# Side-chain replacements in a minibinder against a probable nicotinate-nucleotide adenylyltransferase

The target was a probable nicotinate-nucleotide adenylyltransferase from Gammaproteobacteria incertae sedis.

Target sequence: MIGFYGGSFDPVHYGHLHTARAIKEELNLTQLFLMPCKEPVHKDELQFSNQQRLEMLTLALDEFEELKIDTREMERKSASYTIDTLKQIKMDYPDEIVALIIGADSFKVLDTWKDCQQFKAYAQLVVLPRHSNIPHSNLDFDAYFAKTALVNVSSTQIRSKIHNHQDLSGLLPENIINYLRDL

Starting binder: QELTKEELEARLEEAKELARQGRYEEAQEVAEEAVKRYVAVQREYPEAFGIIIEFNQLLGEVRRAQQ

Modelled complex:
């Protein structure tokens, strides 16, 4: 079984990375891919470009060597829909069972995602709860609710600390902190 | 023959019992064969995914016990 953990990673932080490591162990995944989303047409939604987010993800793998990166959504020329990503993953890994790893907030609004009723044909949904709360969806999904919970580290907090030139020690890998200083 | 949810549940209980007896290699073989059969029918049998997570977790436990 292989897993895909989607997110903006704007920037990637220890909350993402420790959660990814923990869920890889919980599910006994042979591979876990961090899958950064495409930069939106309206640039004010993300602080970092596709290239900057990819560079920081790549630096994170020096410490988290068991993780991988899948860039297919970043490289998509058209609108990026999760159903199209899942179809491509199934074509690339026809003999694998695929886990789609999402946070509790995404699960609550999963019924708004294009062709979400087709997701179960391509992937097992794995939901990362906030604390011990089991999230709800408007659709009857056969989801696995992980024991691994979302870590309380915020990209918004980190972006604020970057803007104010504050210390990032313990929130990000040191090589990413060094990357951010050299921007 | 098509794989049923009941057959997967029976294979999972068999693998768990073998693991409880310390028969880790046999437990691993039962679990791996069940998962392999499921991949062949995944699109036709999506309601069984929850059981496959349990198989994969058992495989992790069994492999660690053999270290």
């Amino acid at each position: 079984m292989i897993g895909f953990y989607g997110g903006s990673f704007d920037p990637v932080h220890y909350g993402h990375l420790h959660t990814a490591r923990a869920i890889k162990e919980e599910l006994n995944l042979t591979q876990l891919f961090l899958m950064p989303c495409k930069e939106p047409v309206h640039k004010d939604e993300l602080q970092f470009s596709n290239q900057q987010r990819l560079e920081m993800l790549t630096l994170a793998l020096d410490e988290f060597e068991e993780l991988k990166i899948d860039t297919r959504e970043m490289e998509r020329k058209s609108a990026s829909y999760t159903i199209d990503t899942l179809k491509q993953i199934k074509m690339d890994y026809p003999d694998e069972i695929v886990a789609l790893i999402i946070g509790a907030d995404s699960f609550k609004v999963l019924d708004t995602w294009k062709d979400c009723q087709q997701f179960k044909a391509y992937a097992q949904l794995v939901v990362l709860p906030r604390h011990s709360n089991i999230p709800h969806s408007n659709l009857d999904f056969d989801a696995y609710f992980a024991k691994t919970a979302l870590v309380n580290v915020s990209s918004t907090q980190i972006r604020s600390k970057i803007h104010n030139h504050q210390d990032l020690s313990g929130l990000l890998p040191e090589n990413i902190i060094n990357y951010l200083r050299d921007l | 023959q098509e794989l049923t949810k009941e057959e997967l549940e029976a294979r999972l209980e068999e693998a768990k019992e073998l693991a409880r007896q310390g028969r880790y290699e046999e437990a691993q073989e039962v679990a791996e064969e069940a998962v392999k059969r499921y991949v062949a029918v995944q699109r036709e049998y999506p309601e069984a995914f929850g059981i496959i997570i349990e198989f994969n977790q058992l495989l992790g436990e069994v492999r660690r016990a053999q270290q």

All structures and outcomes described here were computed, and none was measured experimentally.

## 1. P46W

P46, in the binder's third helix, rested against target K120. Replacing it with tryptophan was predicted to weaken binding, and the starting design remained the baseline. The model could not place the mutant reliably. The indole may have been too large for the site, or the helix may have needed proline's rigidity.

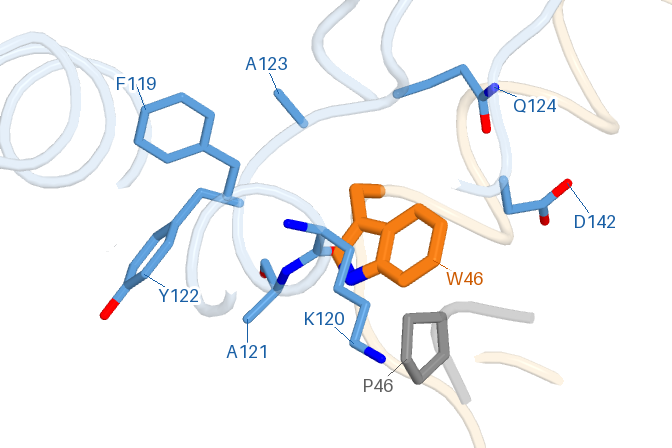
P46W laid onto the earlier design's pose near target K120, A121 and D142, with the old side chain gray, the new one orange and target residues blue. Only one of the repeated predictions is pictured each time, with dashes for its possible hydrogen bonds; the discussion ignores those that don't recur across predictions.

## 2. V39L

In helix 2, binder V39 lay against target D95 and I97. Leucine here was predicted to be neutral and was not kept. L39 touched only I97, and binder Y38 lost its own contact with that residue, so the extra carbon seemed to bring no net gain in packing.

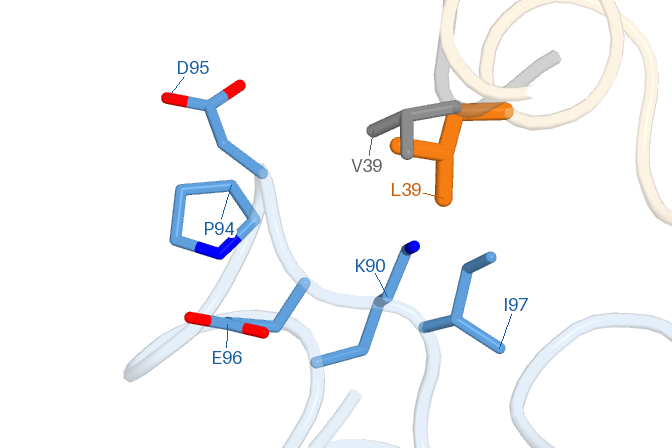
V39L beside target D95, E96 and I97.

## 3. V39E/L59E

Glutamate replaced both V39, on target D95 and I97, and L59, which grazed target N28 from helix 3. By the model, this mutant was less likely to bind, and it was dropped. No dependable pose emerged. A carboxylate beside acidic D95 and nonpolar I97 would be a poor match, although L59E may have contributed too.

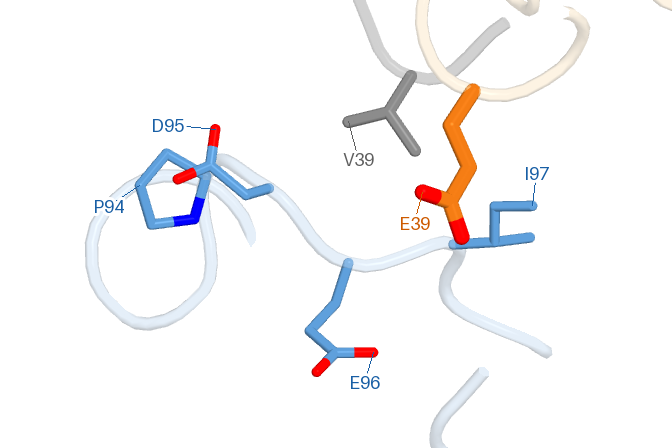
V39E near target D95, E96 and I97.

## 4. P46V

Valine took the place of binder P46, next to target K120. The replacement was predicted to be deleterious, leaving the baseline unchanged. Docking was again uncertain. Since a small side chain had also fared poorly, bulk alone was an unlikely explanation, and proline's constraint on the backbone seemed more relevant.

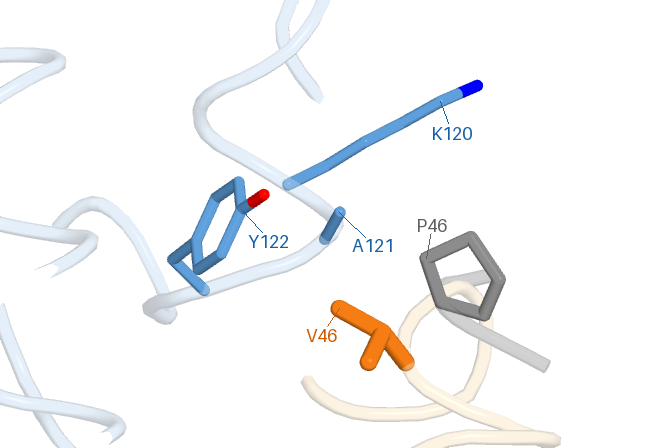
P46V near target K120, A121 and Y122.

## 5. R43A/I53V

Binder R43 in helix 2 leaned on target A121, while I53 in helix 3 touched target M1, L27, Q124 and Y144. Shortening both was predicted to strengthen binding, and the mutant became the baseline. A43 still met A121, V53 retained L27 and Y144, and binder Y38 gained a hydrogen bond to Q124. Smaller side chains may have let the helices settle better, but neither replacement was tested alone.

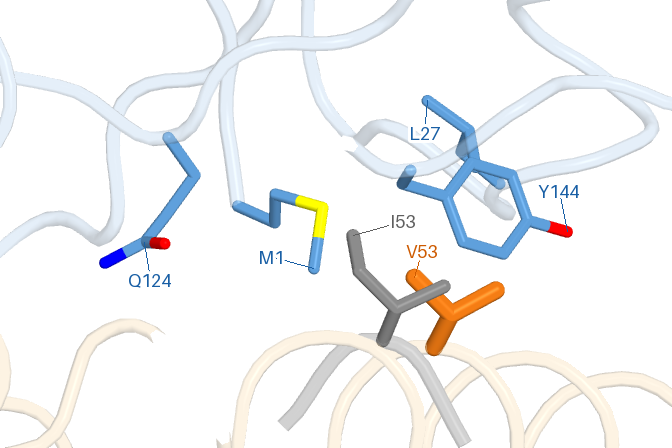
I53V among target M1, L27, Q124 and Y144.

## 6. V39L

Leucine was tried again at binder V39, which still contacted target D95 and I97. This time the model found binding far more likely, and L39 was carried forward. It held both contacts, and binder Q42 gained a hydrogen bond to target Q124, although binder F49 left I97. The same replacement had been neutral before R43A/I53V, which suggested that leucine's reach paid off only with the seating that pair allowed.

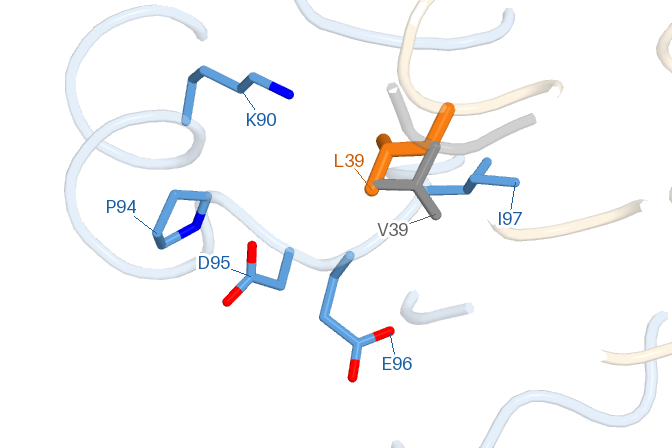
V39L in the R43A/I53V background, beside target D95, E96 and I97.

## 7. A43G/Q57K

Binder A43 sat on target A121, and Q57 in helix 3 hydrogen-bonded to the backbone of target E26. Weaker binding was predicted for the glycine and lysine pair, which was set aside.

G43 only brushed K120, and K57 made glancing contact with E26 and N28. Binder Y38 and Q42 both lost their hold on target Q124, while binder E47 was no longer close to the like charge of target D142. Glycine's flexibility, the missing methyl group or the lost backbone hydrogen bond could each have been responsible.

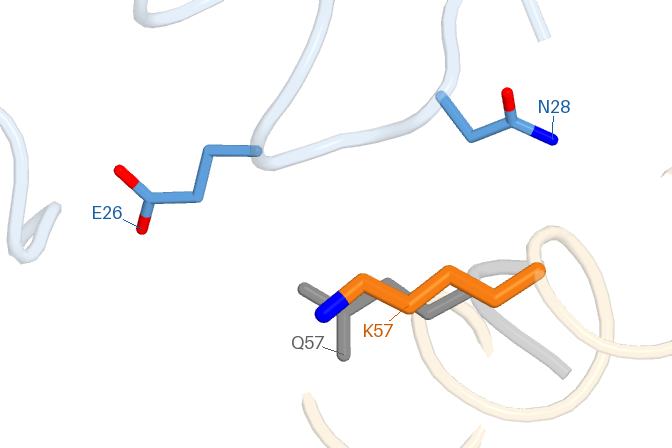
Q57K near target E26 and N28.

## 8. V35M

V35, in the binder's second helix, scarcely reached target I97. Methionine was predicted to be beneficial and joined the baseline. M35 packed against I97, and binder Q42 added a hydrogen bond to the backbone of target A121. The longer, flexible nonpolar side chain probably bridged a gap that valine could not.

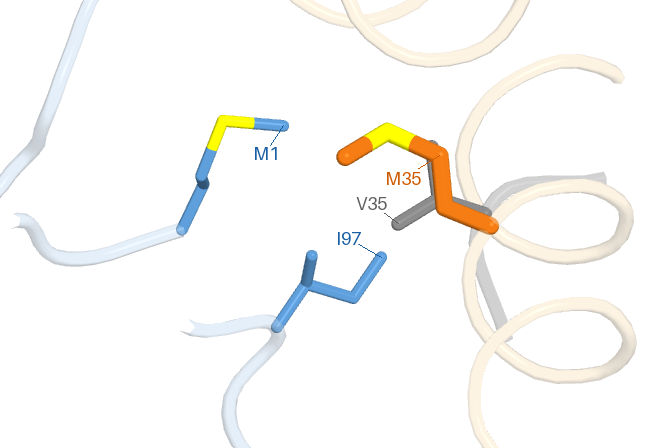
V35M near target M1 and I97.

## 9. L39V/V53Y

Binder L39 by then lay across target D95, E96 and I97, and V53 touched target L27 and Y144. The double replacement was predicted to weaken binding greatly and was discarded.

V39 no longer reached E96. Y53 kept valine's partners and hydrogen-bonded to Y144, and binder Y38 and I52 picked up I97. However, Y38 stopped packing against Q124, and Q42 lost its hydrogen bonds to A121 and Q124. The shorter residue at 39, the bulkier one at 53, or both may have shifted the binder at the expense of those bonds.

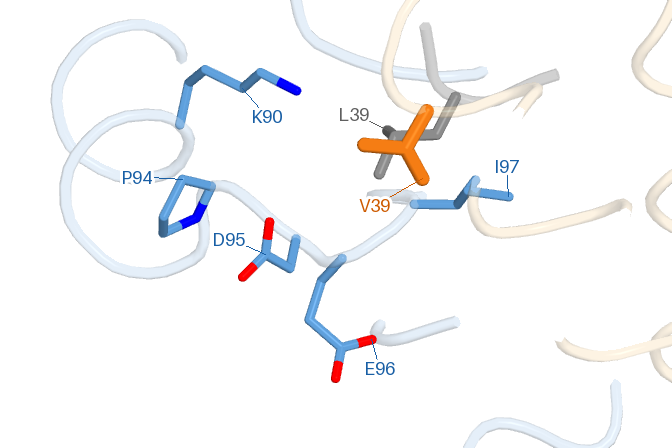
L39V beside target D95, E96 and I97.

## 10. Y38W/L39V

Binder Y38, in helix 2, both packed against and hydrogen-bonded to target Q124, while L39 covered target D95 through I97. The mutant was less likely to bind, by the model, so the baseline stood.

W38 touched I97 and Q124 without the hydrogen bond, and V39 retained only I97. Binder M35 came off I97, and Q42 again lost its bonds to A121 and Q124. That loss in both L39V mutants cast suspicion on the valine, without isolating it.

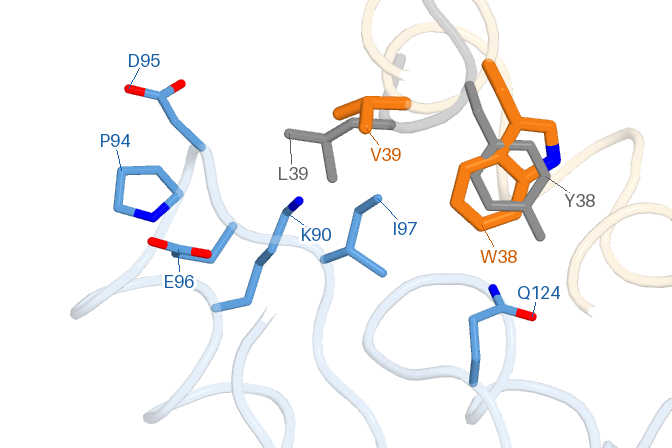
Y38W/L39V near target D95, E96, I97 and Q124.

## 11. Y38D/E47S

Aspartate replaced binder Y38, on target Q124, and serine replaced E47, which sat in helix 3 close to the like charge of target D142. The pair was predicted to be strongly deleterious and was not retained. The model found no convincing placement. Trading an aromatic ring for a short carboxylate plausibly outweighed any relief of repulsion, though the serine could have been harmful as well.

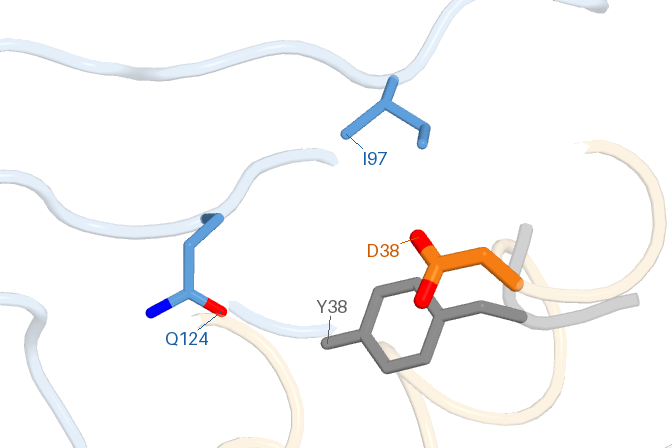
Y38D near target I97 and Q124.

## 12. P46E/I52L

In this baseline, binder P46 packed against target D142, and I52 in helix 3 made only marginal contact with target M1 and I97. The model judged the mutant much less likely to bind, and it was dropped. Its pose was unresolved. Glutamate would have removed proline's constraint and put a negative charge beside D142, but the share of I52L remained unknown.

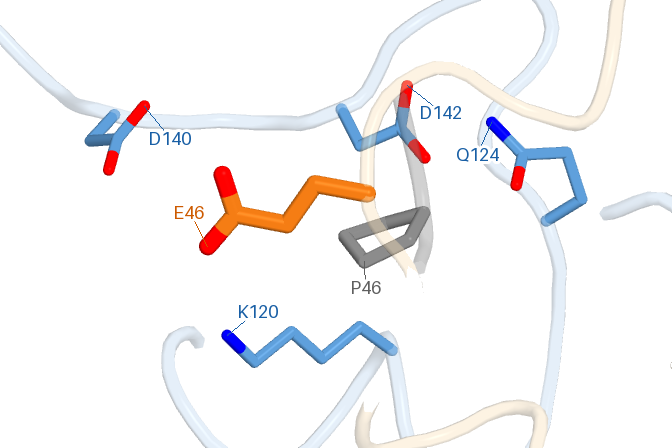
P46E near target K120, Q124, D140 and D142.

## 13. Y38W/R63E

Tryptophan was again tried at binder Y38, on target Q124, now with glutamate at R63, which lightly touched target N28 from helix 3. Stronger binding was predicted, and both replacements entered the baseline.

W38 gave up tyrosine's hydrogen bond but spanned I97 and Q124, while E63 had no lasting contact with the target. The broader ring may have been useful with L39 still beside it, unlike in mutant 10. An effect of the charge reversal at 63 could not be excluded.

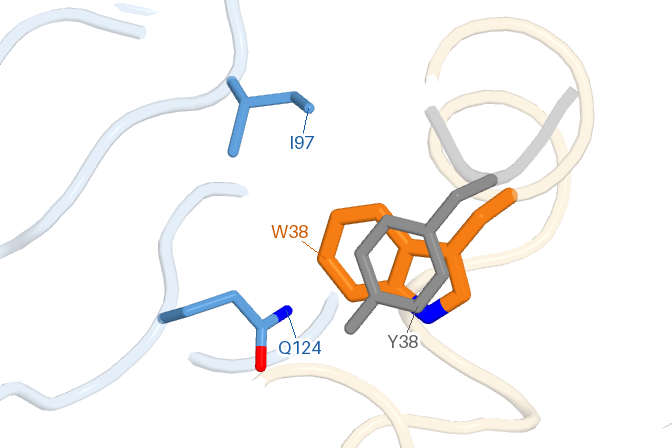
Y38W against target I97 and Q124.

## 14. K16R/E33D

Neither binder K16 in helix 1 nor E33 in helix 2 made persistent contact with the target. Their replacement was predicted to leave binding essentially unchanged, and the baseline stayed. R16 and D33 also lay clear of the target, so little effect was a reasonable result for swaps that preserved charge.

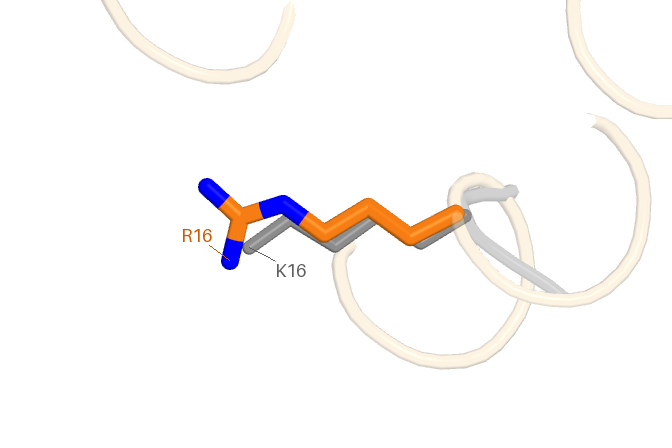
K16R, with no target residue close enough to be drawn.

## 15. E47F

Binder E47 still lay near target D142, acid beside acid. Phenylalanine was predicted to weaken binding sharply, and glutamate was kept. F47 hardly touched D142, and although the backbone of binder A48 gained a hydrogen bond to that residue, binder Q42 lost its bond to Q124. The ring apparently found little to pack against and may have disturbed the seating, so removing an apparent repulsion was not enough.

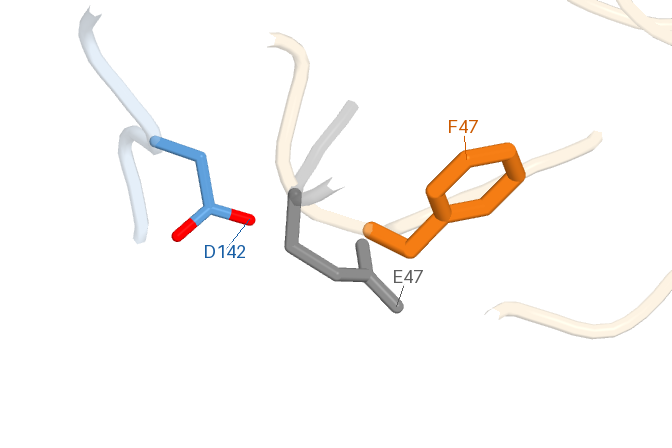
E47F near target D142.

## 16. L3P/F55L

Binder L3, in the N-terminal loop, and F55, in helix 3, both lacked regular contact with the target. The mutant was more likely to bind, by the model, and became the baseline. Neither new residue engaged the target, but binder A43 gained packing against target K120. The contacts did not really explain the gain, which may have come from a subtle change within the binder.

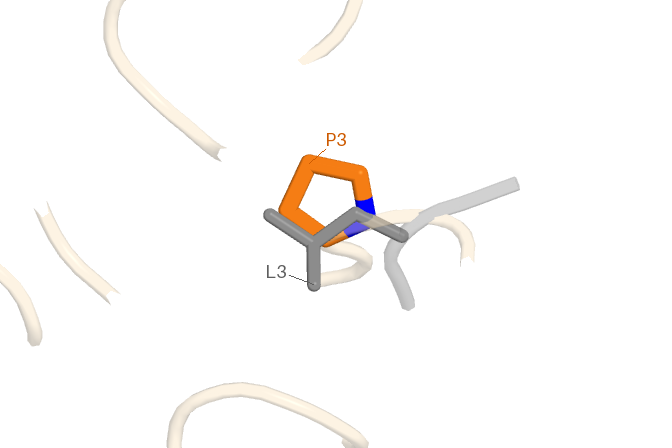
L3P, with no target residue near enough to be shown.

## 17. Q42N

Binder Q42, in helix 2, packed against target A121 and hydrogen-bonded to its backbone and to Q124. Asparagine was predicted to be highly deleterious and was rejected. N42 merely skimmed K120 and A121, and binder A43 and P46 both lost K120. With the same amide on a chain one methylene shorter, the likely problem was reach.

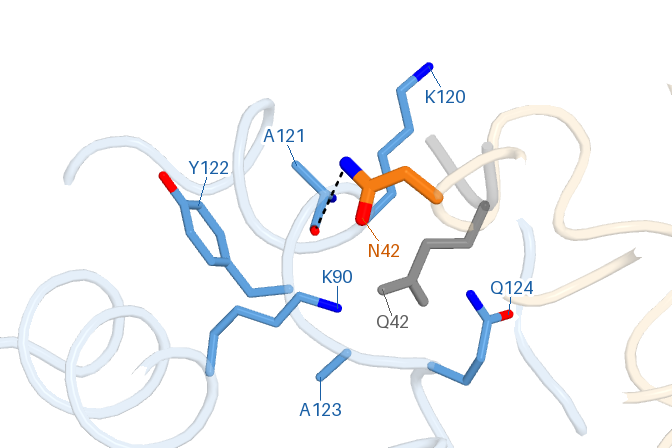
Q42N near target K120, A121 and Q124.

## The best design and what the target favored

The best design was mutant 16, carrying L3P/V35M/Y38W/V39L/R43A/I53V/F55L/R63E. It was predicted to bind far more strongly than the starting design, with a confidently modelled interface.

Final binder: QEPTKEELEARLEEAKELARQGRYEEAQEVAEEAMKRWLAVQAEYPEAFGIIVELNQLLGEVERAQQ

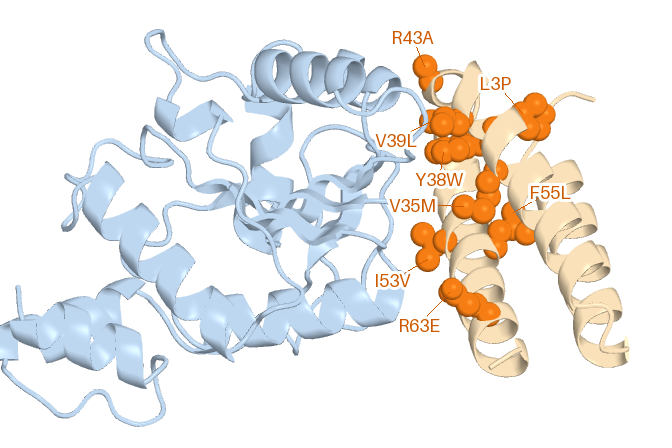
The whole final complex, with the target pale blue, the binder pale orange and side chains that differ from the start as orange spheres.

The predictions favored generous nonpolar side chains on helix 2 around target I97: methionine at binder 35, an aromatic ring at 38 and leucine at 39, the last only once R43A/I53V was present. Beside them, position 42 needed glutamine's length to hydrogen-bond to the target's A121 backbone and Q124. Small side chains were favored, as a pair, at 43 against target K120 and A121 and at 53 against target L27 and Y144.

On helix 3, proline at 46 outperformed every alternative tried. Binder F49 packed against target M1, Q124, V126 and Y144, N56 hydrogen-bonded to the backbone of L27 and N28, and Q57 to that of E26. F49 and N56 were never varied, so their value rested on the modelled contacts alone.

The predictions argued against replacing P46, shortening Q42 or putting phenylalanine at 47, despite the like charge near E47. On the weaker evidence of double mutants, they also disfavored acids at 38 or 39, a return to valine at 39, glycine at 43, tyrosine at 53 and lysine at 57.